Reshaping a nanobody interface against an archaeal nucleotidyltransferase

The target was a nucleotidyltransferase from Archaea, possibly a single domain of the full protein.

Target sequence: MESKSNTSGGTGATISLDIPAQDSGIFKSQAVHDILSFLTRYHTDEFSITELTNAVDYSQPTITKAVDILAANDLVTDRRDGNTRLVQINPERLSRPDDPFLRIPQAEFHRPVRKAVDELVERLDTVIGIVLYGSVARGDADRRSDIDLWVLVEDDRMANQRTANRVRQDLEDQEFDTGRYAYEIDIESLPAVPNYTDELQDVLSDGLVVYDSEKFETVRKMVFHGDLDE

Starting nanobody sequence: QVQLVESGGGLVQPGGSLRLSCAASGSINSFNFQGWYRQAPGEQRESVASMILSSLLYYADSVKGRFTISRDNAKNTVALQMNSLKPEDTAVYYCHAAKLEDGKGENYWGQGTQVTVSS

Backbone model:
Amino acid sequence: MESKSNTSGGTGATISLDIPAQDSGIFKSQAVHDILSFLTRYHTDEFSITELTNAVDYSQPTITKAVDILAANDLVTDRRDGNTRLVQINPERLSRPDDPFLRIPQAEFHRPVRKAVDELVERLDTVIGIVLYGSVARGDADRRSDIDLWVLVEDDRMANQRTANRVRQDLEDQEFDTGRYAYEIDIESLPAVPNYTDELQDVLSDGLVVYDSEKFETVRKMVFHGDLDE
Amino acid sequence: QVQLVESGGGLVQPGGSLRLSCAASGSINSFNFQGWYRQAPGEQRESVASMILSSLLYYADSVKGRFTISRDNAKNTVALQMNSLKPEDTAVYYCHAAKLEDGKGENYWGQGTQVTVSS
């Protein structure tokens, strides 16, 4: 069975590139792709080169070169704040759905993920945020892939994990038009976040925020921008 | 090197108030997380109140409405105002702070200060 991309608004964000490109390096580099994907997911934030290096797992020279290519093609904005270079996706070049579930690259996962998020928000005690990560978030999932969800709750991690395990069982019994799905649902609580910041950074690096709040925005900003060496 | 020092503990009657203070010494004067934990004899240490980036506040359900965490940046101190104290609040209270370096949390703890609520 051939994998078919759903191109009718179901491929996440789109970006406008002038042809011919001002710097053809745009077509040559995985780092350019990965930085662009990251900036598109966090399109309202600016990031320093150091922050991008931490988020997108390339060397600083590689990040700098990739940002130069993106800036040359008008795909990012590039401003100075003192000695710090700040980079953000160019909003004039970006089109993306407001509905977070439509940003999931493979359309077959839109409904199973939406159902899971709805159930988790309804049945858990005080959900602050949910991030879809792993192959489903990256768009390279196959029929054996789990739907990986990282969930932040205000408190009571263990009780919420027990409830999430029951939600997982109910979800795995549900038949969608496209079949059944496996889920992995991990719960963390707000006071414990300092103990799992490495994991959260990894999750946010590839992940799609599918449920958000002002509290989760603060936590994400802390993870991305909380380096106090400045 | 960072050292956290608590003060303000003591004995108080039920319904009374105490203000705990935590001063940070050393070369670091900002933290990503600051908060208070407590531990009663025979129990696990539990989070009481936390402040993330000086803006996001967390309170345990058992203290909501009675305790207030605050920060004085000029003095580099974090305080816990504890009102309407109950015997169940009796514990050693620990100041906690964390700083992120490359996504990795460096945790710092104070020595603890005793709070006793009894008639």

The site lay on helices bearing the target's L190, P191, P194, T218 and M222, bordered by acidic loops around D155 and from G226 to D229. Both chains are numbered sequentially, without an antibody numbering scheme. All structures and outcomes here were computed, and none was measured. Every edit was made in the nanobody, on the best design so far, called the current lead.

The first variant combined F33M and Y58V. In CDR1, F33 lay against the target's V193, P194 and M222, while Y58 in CDR2 hydrogen-bonded to the target's D155 and rested on L190 and P191. Predicted binding was severely impaired, and no reliable pose emerged. Losing aromatic surface and the tyrosine hydroxyl were plausible causes, but the edits could not be separated.

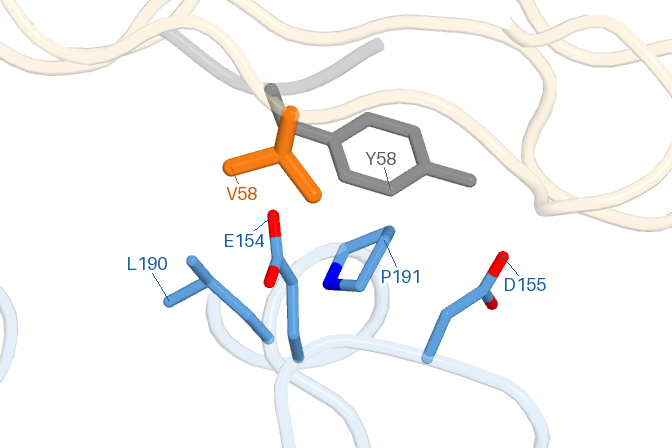
Y58V beside the target's D155, L190 and P191, with the old side chain gray, the new one orange and target residues blue. In every panel, a dashed line is a polar contact in that particular model; only those that persist from model to model count as bonds in the text.

S55V altered a CDR2 serine that only grazed the target's T218. Built from the starting design, this variant was predicted to be much the weaker binder. It had no dependable pose, and so light an original contact did not explain the loss.

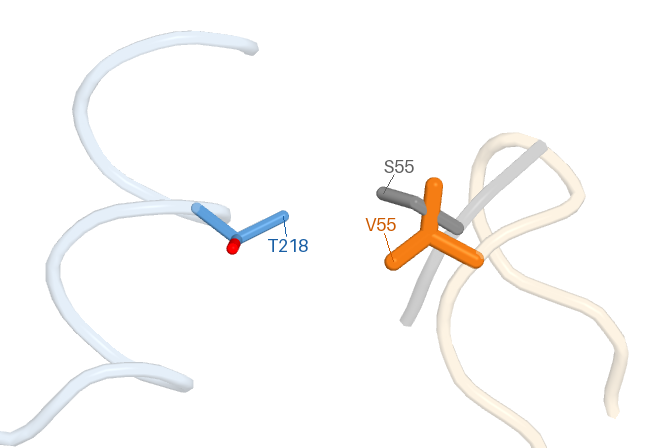
S55V near the target's T218.

E101G and G105S were made together in CDR3, where E101 sat near the target's like-charged D229 and G105 brushed T197. The pair likely favored complex formation and became the current lead. S105 lay against the target's P194 and hydrogen-bonded to its backbone, and the nanobody's L100 also reached that proline. G101 carried no charge, and neighboring D102 no longer sat close to the target's D227. Reduced repulsion and the new bond may both have contributed.

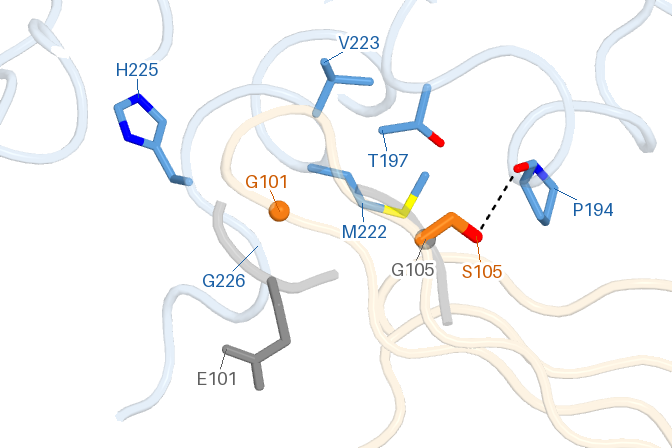
E101G and G105S near the target's P194, T197 and M222, with the old binder laid onto the new pose.

L53Y replaced a CDR2 leucine resting on the target's T218 and M222. For this variant, the modelled interface bound no differently, and the lead was retained. Tyrosine kept those contacts, reached G226 and L228, and hydrogen-bonded to the G226 backbone, showing that added contacts need not bring a predicted gain.

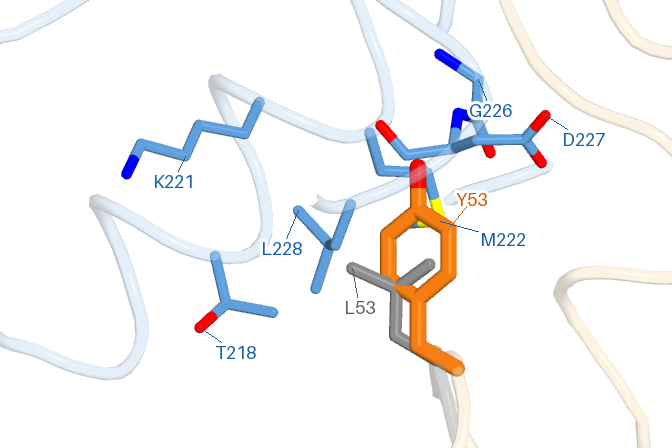
L53Y among the target's T218, M222, G226 and L228.

Y58R changed the tyrosine that bonded to the target's D155 and covered P191. The substitution sharply reduced predicted affinity and left no credible pose. Arginine might seem a natural partner for aspartate, but the position probably needed a flat ring against the proline as well as a hydrogen-bond donor. Valine, tried earlier, had offered neither.

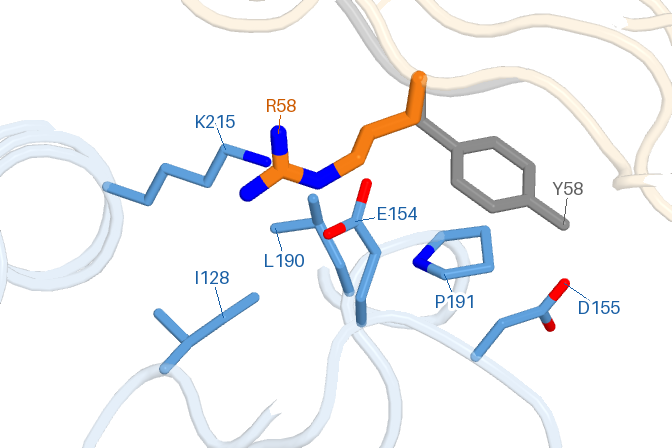
Y58R near the target's D155, L190 and P191, with the variant laid onto the earlier design's pose.

L53W returned to the leucine on the target's T218 and M222. Binding under this edit was predicted to be impaired. Tryptophan retained both contacts, added K221 and, like tyrosine, bonded to the G226 backbone. The contacts did not account for the difference, although the larger double ring may have been harder to accommodate.

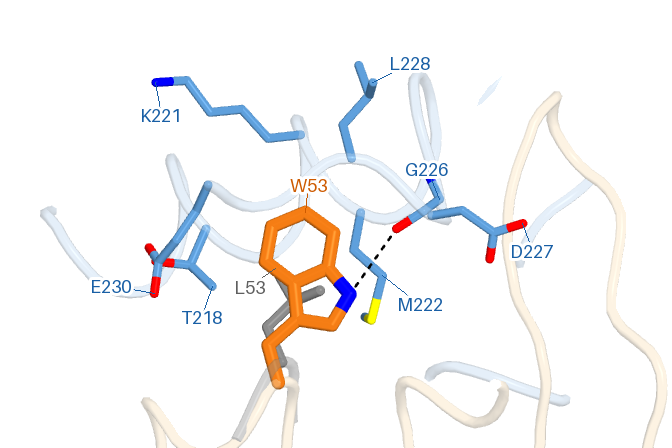
L53W beside the target's T218, K221, M222 and G226.

S105L replaced the serine bonded to the backbone of the target's P194. Compared with the current lead, this variant was expected to bind far more weakly. Leucine still touched P194 but lacked the hydrogen bond, and the pose shifted, with the nanobody's A98 and L100 leaving P194 and F33 leaving P191. A small polar side chain apparently helped seat CDR3 here.

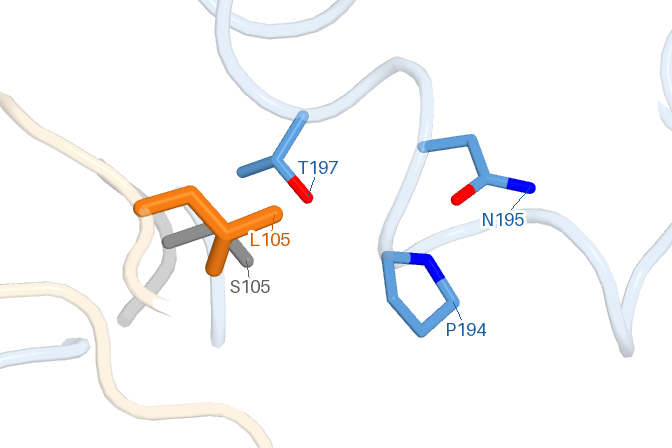
S105L near the target's P194 and T197.

F33W enlarged the CDR1 ring, which in the current lead lay on the target's P191 and P194. The edit likely favored complex formation, and it was carried forward into a new lead. Tryptophan spanned the target's L190, V193, P194 and M222, probably covering this nonpolar patch more fully. Nearby, the nanobody's N32 gained contact with L228 and a bond to the D227 backbone, and S54 bonded to D229, while L53 and L100 came off M222.

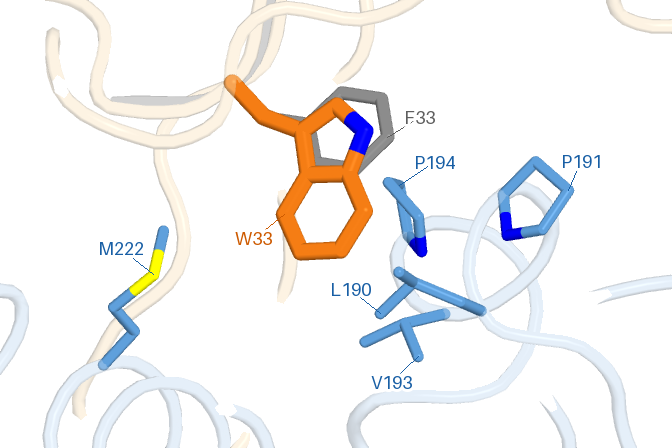
F33W against the target's L190, P191, V193, P194 and M222.

N29R changed a CDR1 residue that skimmed the target's L228. The variant's interface was computed to bind about as well, leaving the lead unchanged. Arginine found no stable partner despite the acidic loop nearby. The nanobody's N32 and S54 lost hydrogen bonds to that loop, perhaps offset by L53 regaining the target's M222 and Y58 regaining L190.

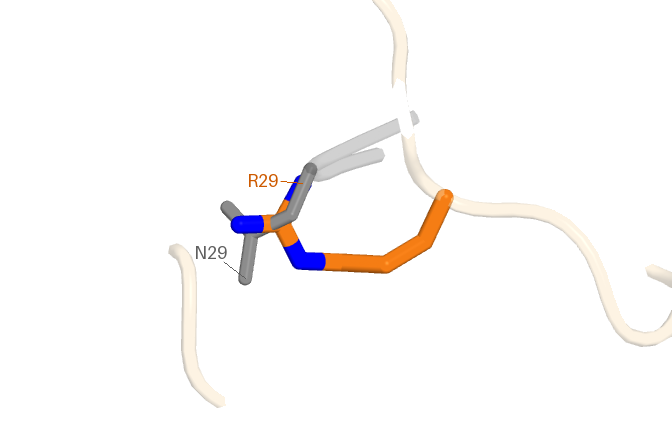
N29R, with the old binder laid onto the new pose and no target residue close enough to draw.

D102G removed a CDR3 aspartate that lay near the target's like-charged E51 and made a backbone hydrogen bond with V223. The substitution was neutral with respect to predicted affinity and was not kept. Glycine preserved the bond and added another with the target's F224. The position seemed to work through its main chain, with the nearby charge costing little.

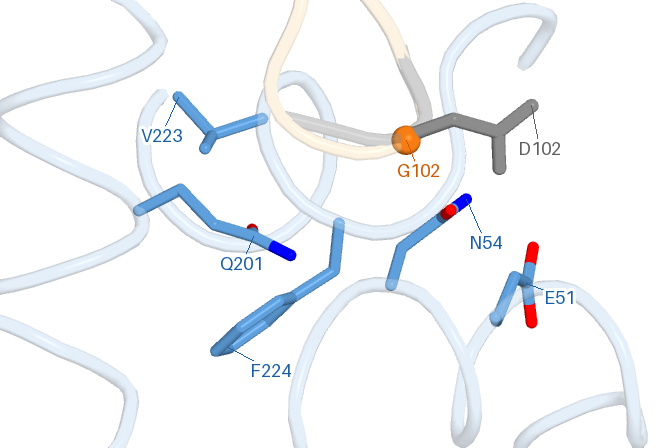
D102G near the target's E51, V223 and F224.

S30E put an acid in place of a CDR1 serine that scarcely touched the target's L228. Predicted binding was preserved, and the lead stood. Glutamate made no lasting contact, which probably explained why its charge was tolerated.

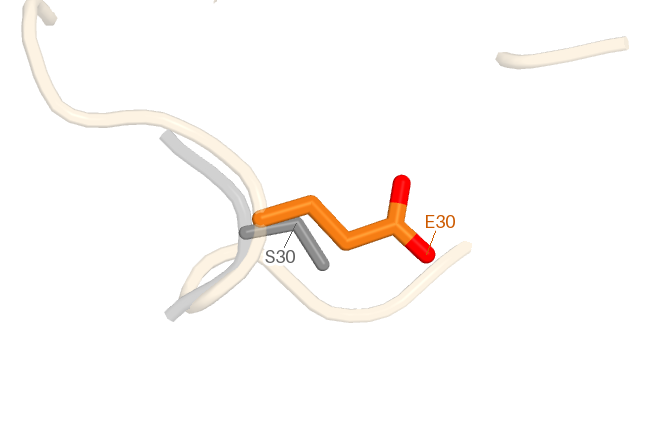
S30E, with no target residue close enough to draw.

G103V and S105I were combined in CDR3. The backbone of G103 hydrogen-bonded to the target's D198, Q201 and V223, and S105 bonded to P194. This variant was predicted to be far weaker than the current lead and gave no trustworthy pose. Branched side chains may have distorted the closely fitted loop, and isoleucine lacked the serine hydroxyl, but neither edit could be blamed alone.

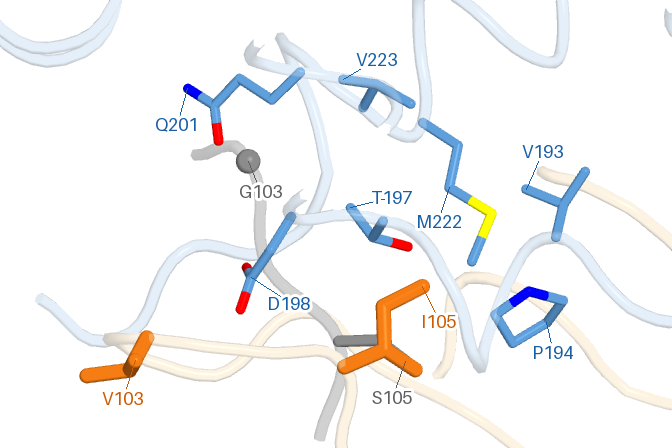
G103V and S105I near the target's P194, D198, Q201 and V223.

I52L was paired with G103V, changing both a CDR2 isoleucine on the target's L190 and M222 and the same hydrogen-bonded glycine. The pair likely disfavored complex formation by a wide margin. L52 left L190 for T218 and V219 while keeping M222, and V103 lost the backbone bonds, merely brushing D198. Both variants containing G103V fared poorly, suggesting a need for glycine, although that edit was never tested alone.

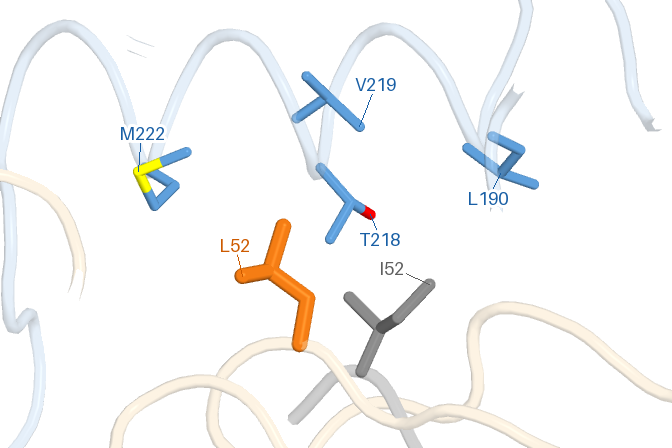
I52L among the target's L190, T218, V219 and M222.

N32I replaced the CDR1 asparagine that touched the target's M222 and L228 and bonded to the D227 backbone. For this variant, the modelled interface bound much worse. Isoleucine lay against M222 and G226 without that bond, and the nanobody's L53 and S54 lost their hold on L228 and D229. The amide probably secured the target's loop in a way that hydrocarbon could not.

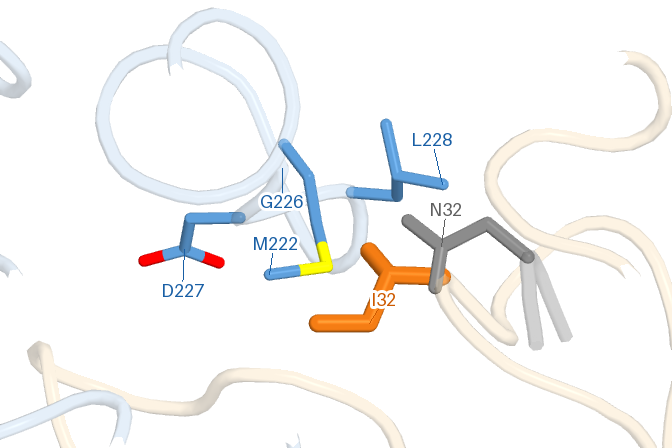
N32I beside the target's M222, G226, D227 and L228.

F31R changed a CDR1 phenylalanine in glancing contact with the target's L228. The substitution reduced predicted affinity. Arginine formed a salt bridge with the target's D227, but the nanobody's N32 lost its bond to that residue and its contacts with M222 and L228. An exposed ion pair was apparently poor compensation for displacing N32.

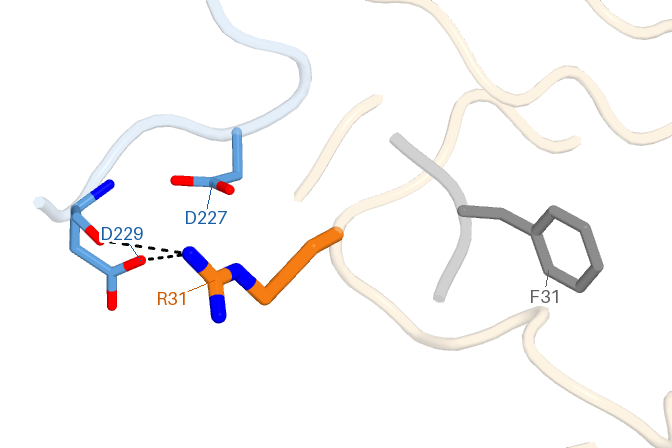
F31R near the target's D227 and D229, with the old binder laid onto the new pose.

L53R and G101Y were made together. In the current lead, L53 rested on the target's L228 and D229, and G101 lightly touched M222, V223, H225 and G226. Predicted binding was essentially preserved, and the pair was not adopted. R53 lay on T218 and M222 without forming a salt bridge, and Y101 made only faint contacts. Both positions appeared tolerant, though opposing effects could have cancelled.

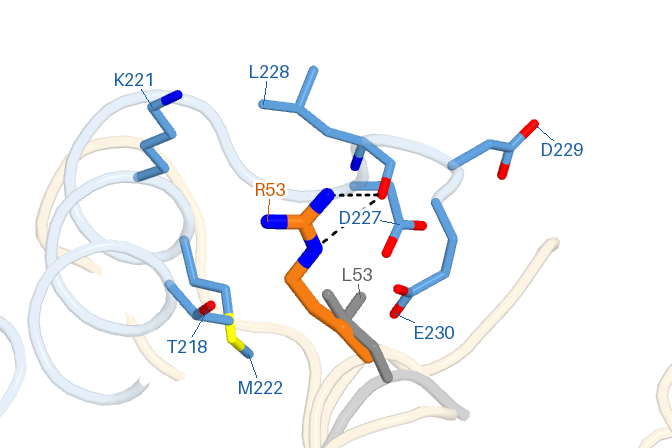
L53R near the target's T218, M222, L228 and D229.

The best design overall carried F33W, E101G and G105S. It was predicted to bind far better than the start, with moderate confidence in the modelled interface.

Final nanobody sequence: QVQLVESGGGLVQPGGSLRLSCAASGSINSFNWQGWYRQAPGEQRESVASMILSSLLYYADSVKGRFTISRDNAKNTVALQMNSLKPEDTAVYYCHAAKLGDGKSENYWGQGTQVTVSS

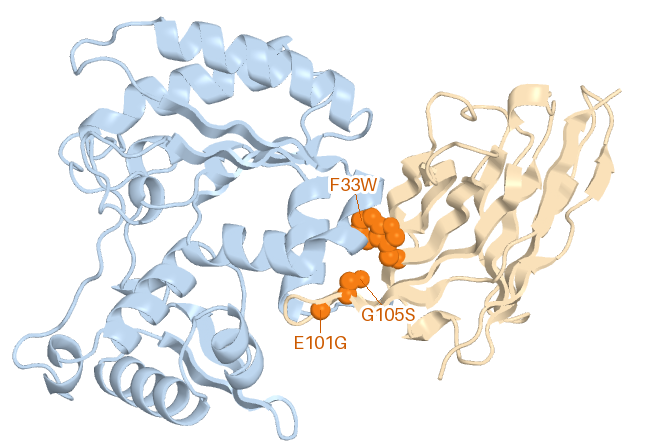
The final complex, with the target pale blue, the binder pale orange and side chains that differ from the start as orange spheres.

The predictions favored a binder that covered the target's nonpolar helical patch and hydrogen-bonded around its rim. On the nanobody, this meant tryptophan at 33 over the target's L190, V193, P194 and M222, tyrosine at 58 against D155 and P191, asparagine at 32 for the D227 backbone, and serine at 105 for the P194 backbone. They also supported keeping S55 and, less certainly because the edits were paired, I52, G103 and an uncharged residue at 101. Positions 29, 30 and 102 tolerated the changes tried, and 53 accepted tyrosine but not tryptophan. The predictions argued against replacing hydrogen-bonding residues with aliphatic ones, and against adding arginine simply because the target was acidic.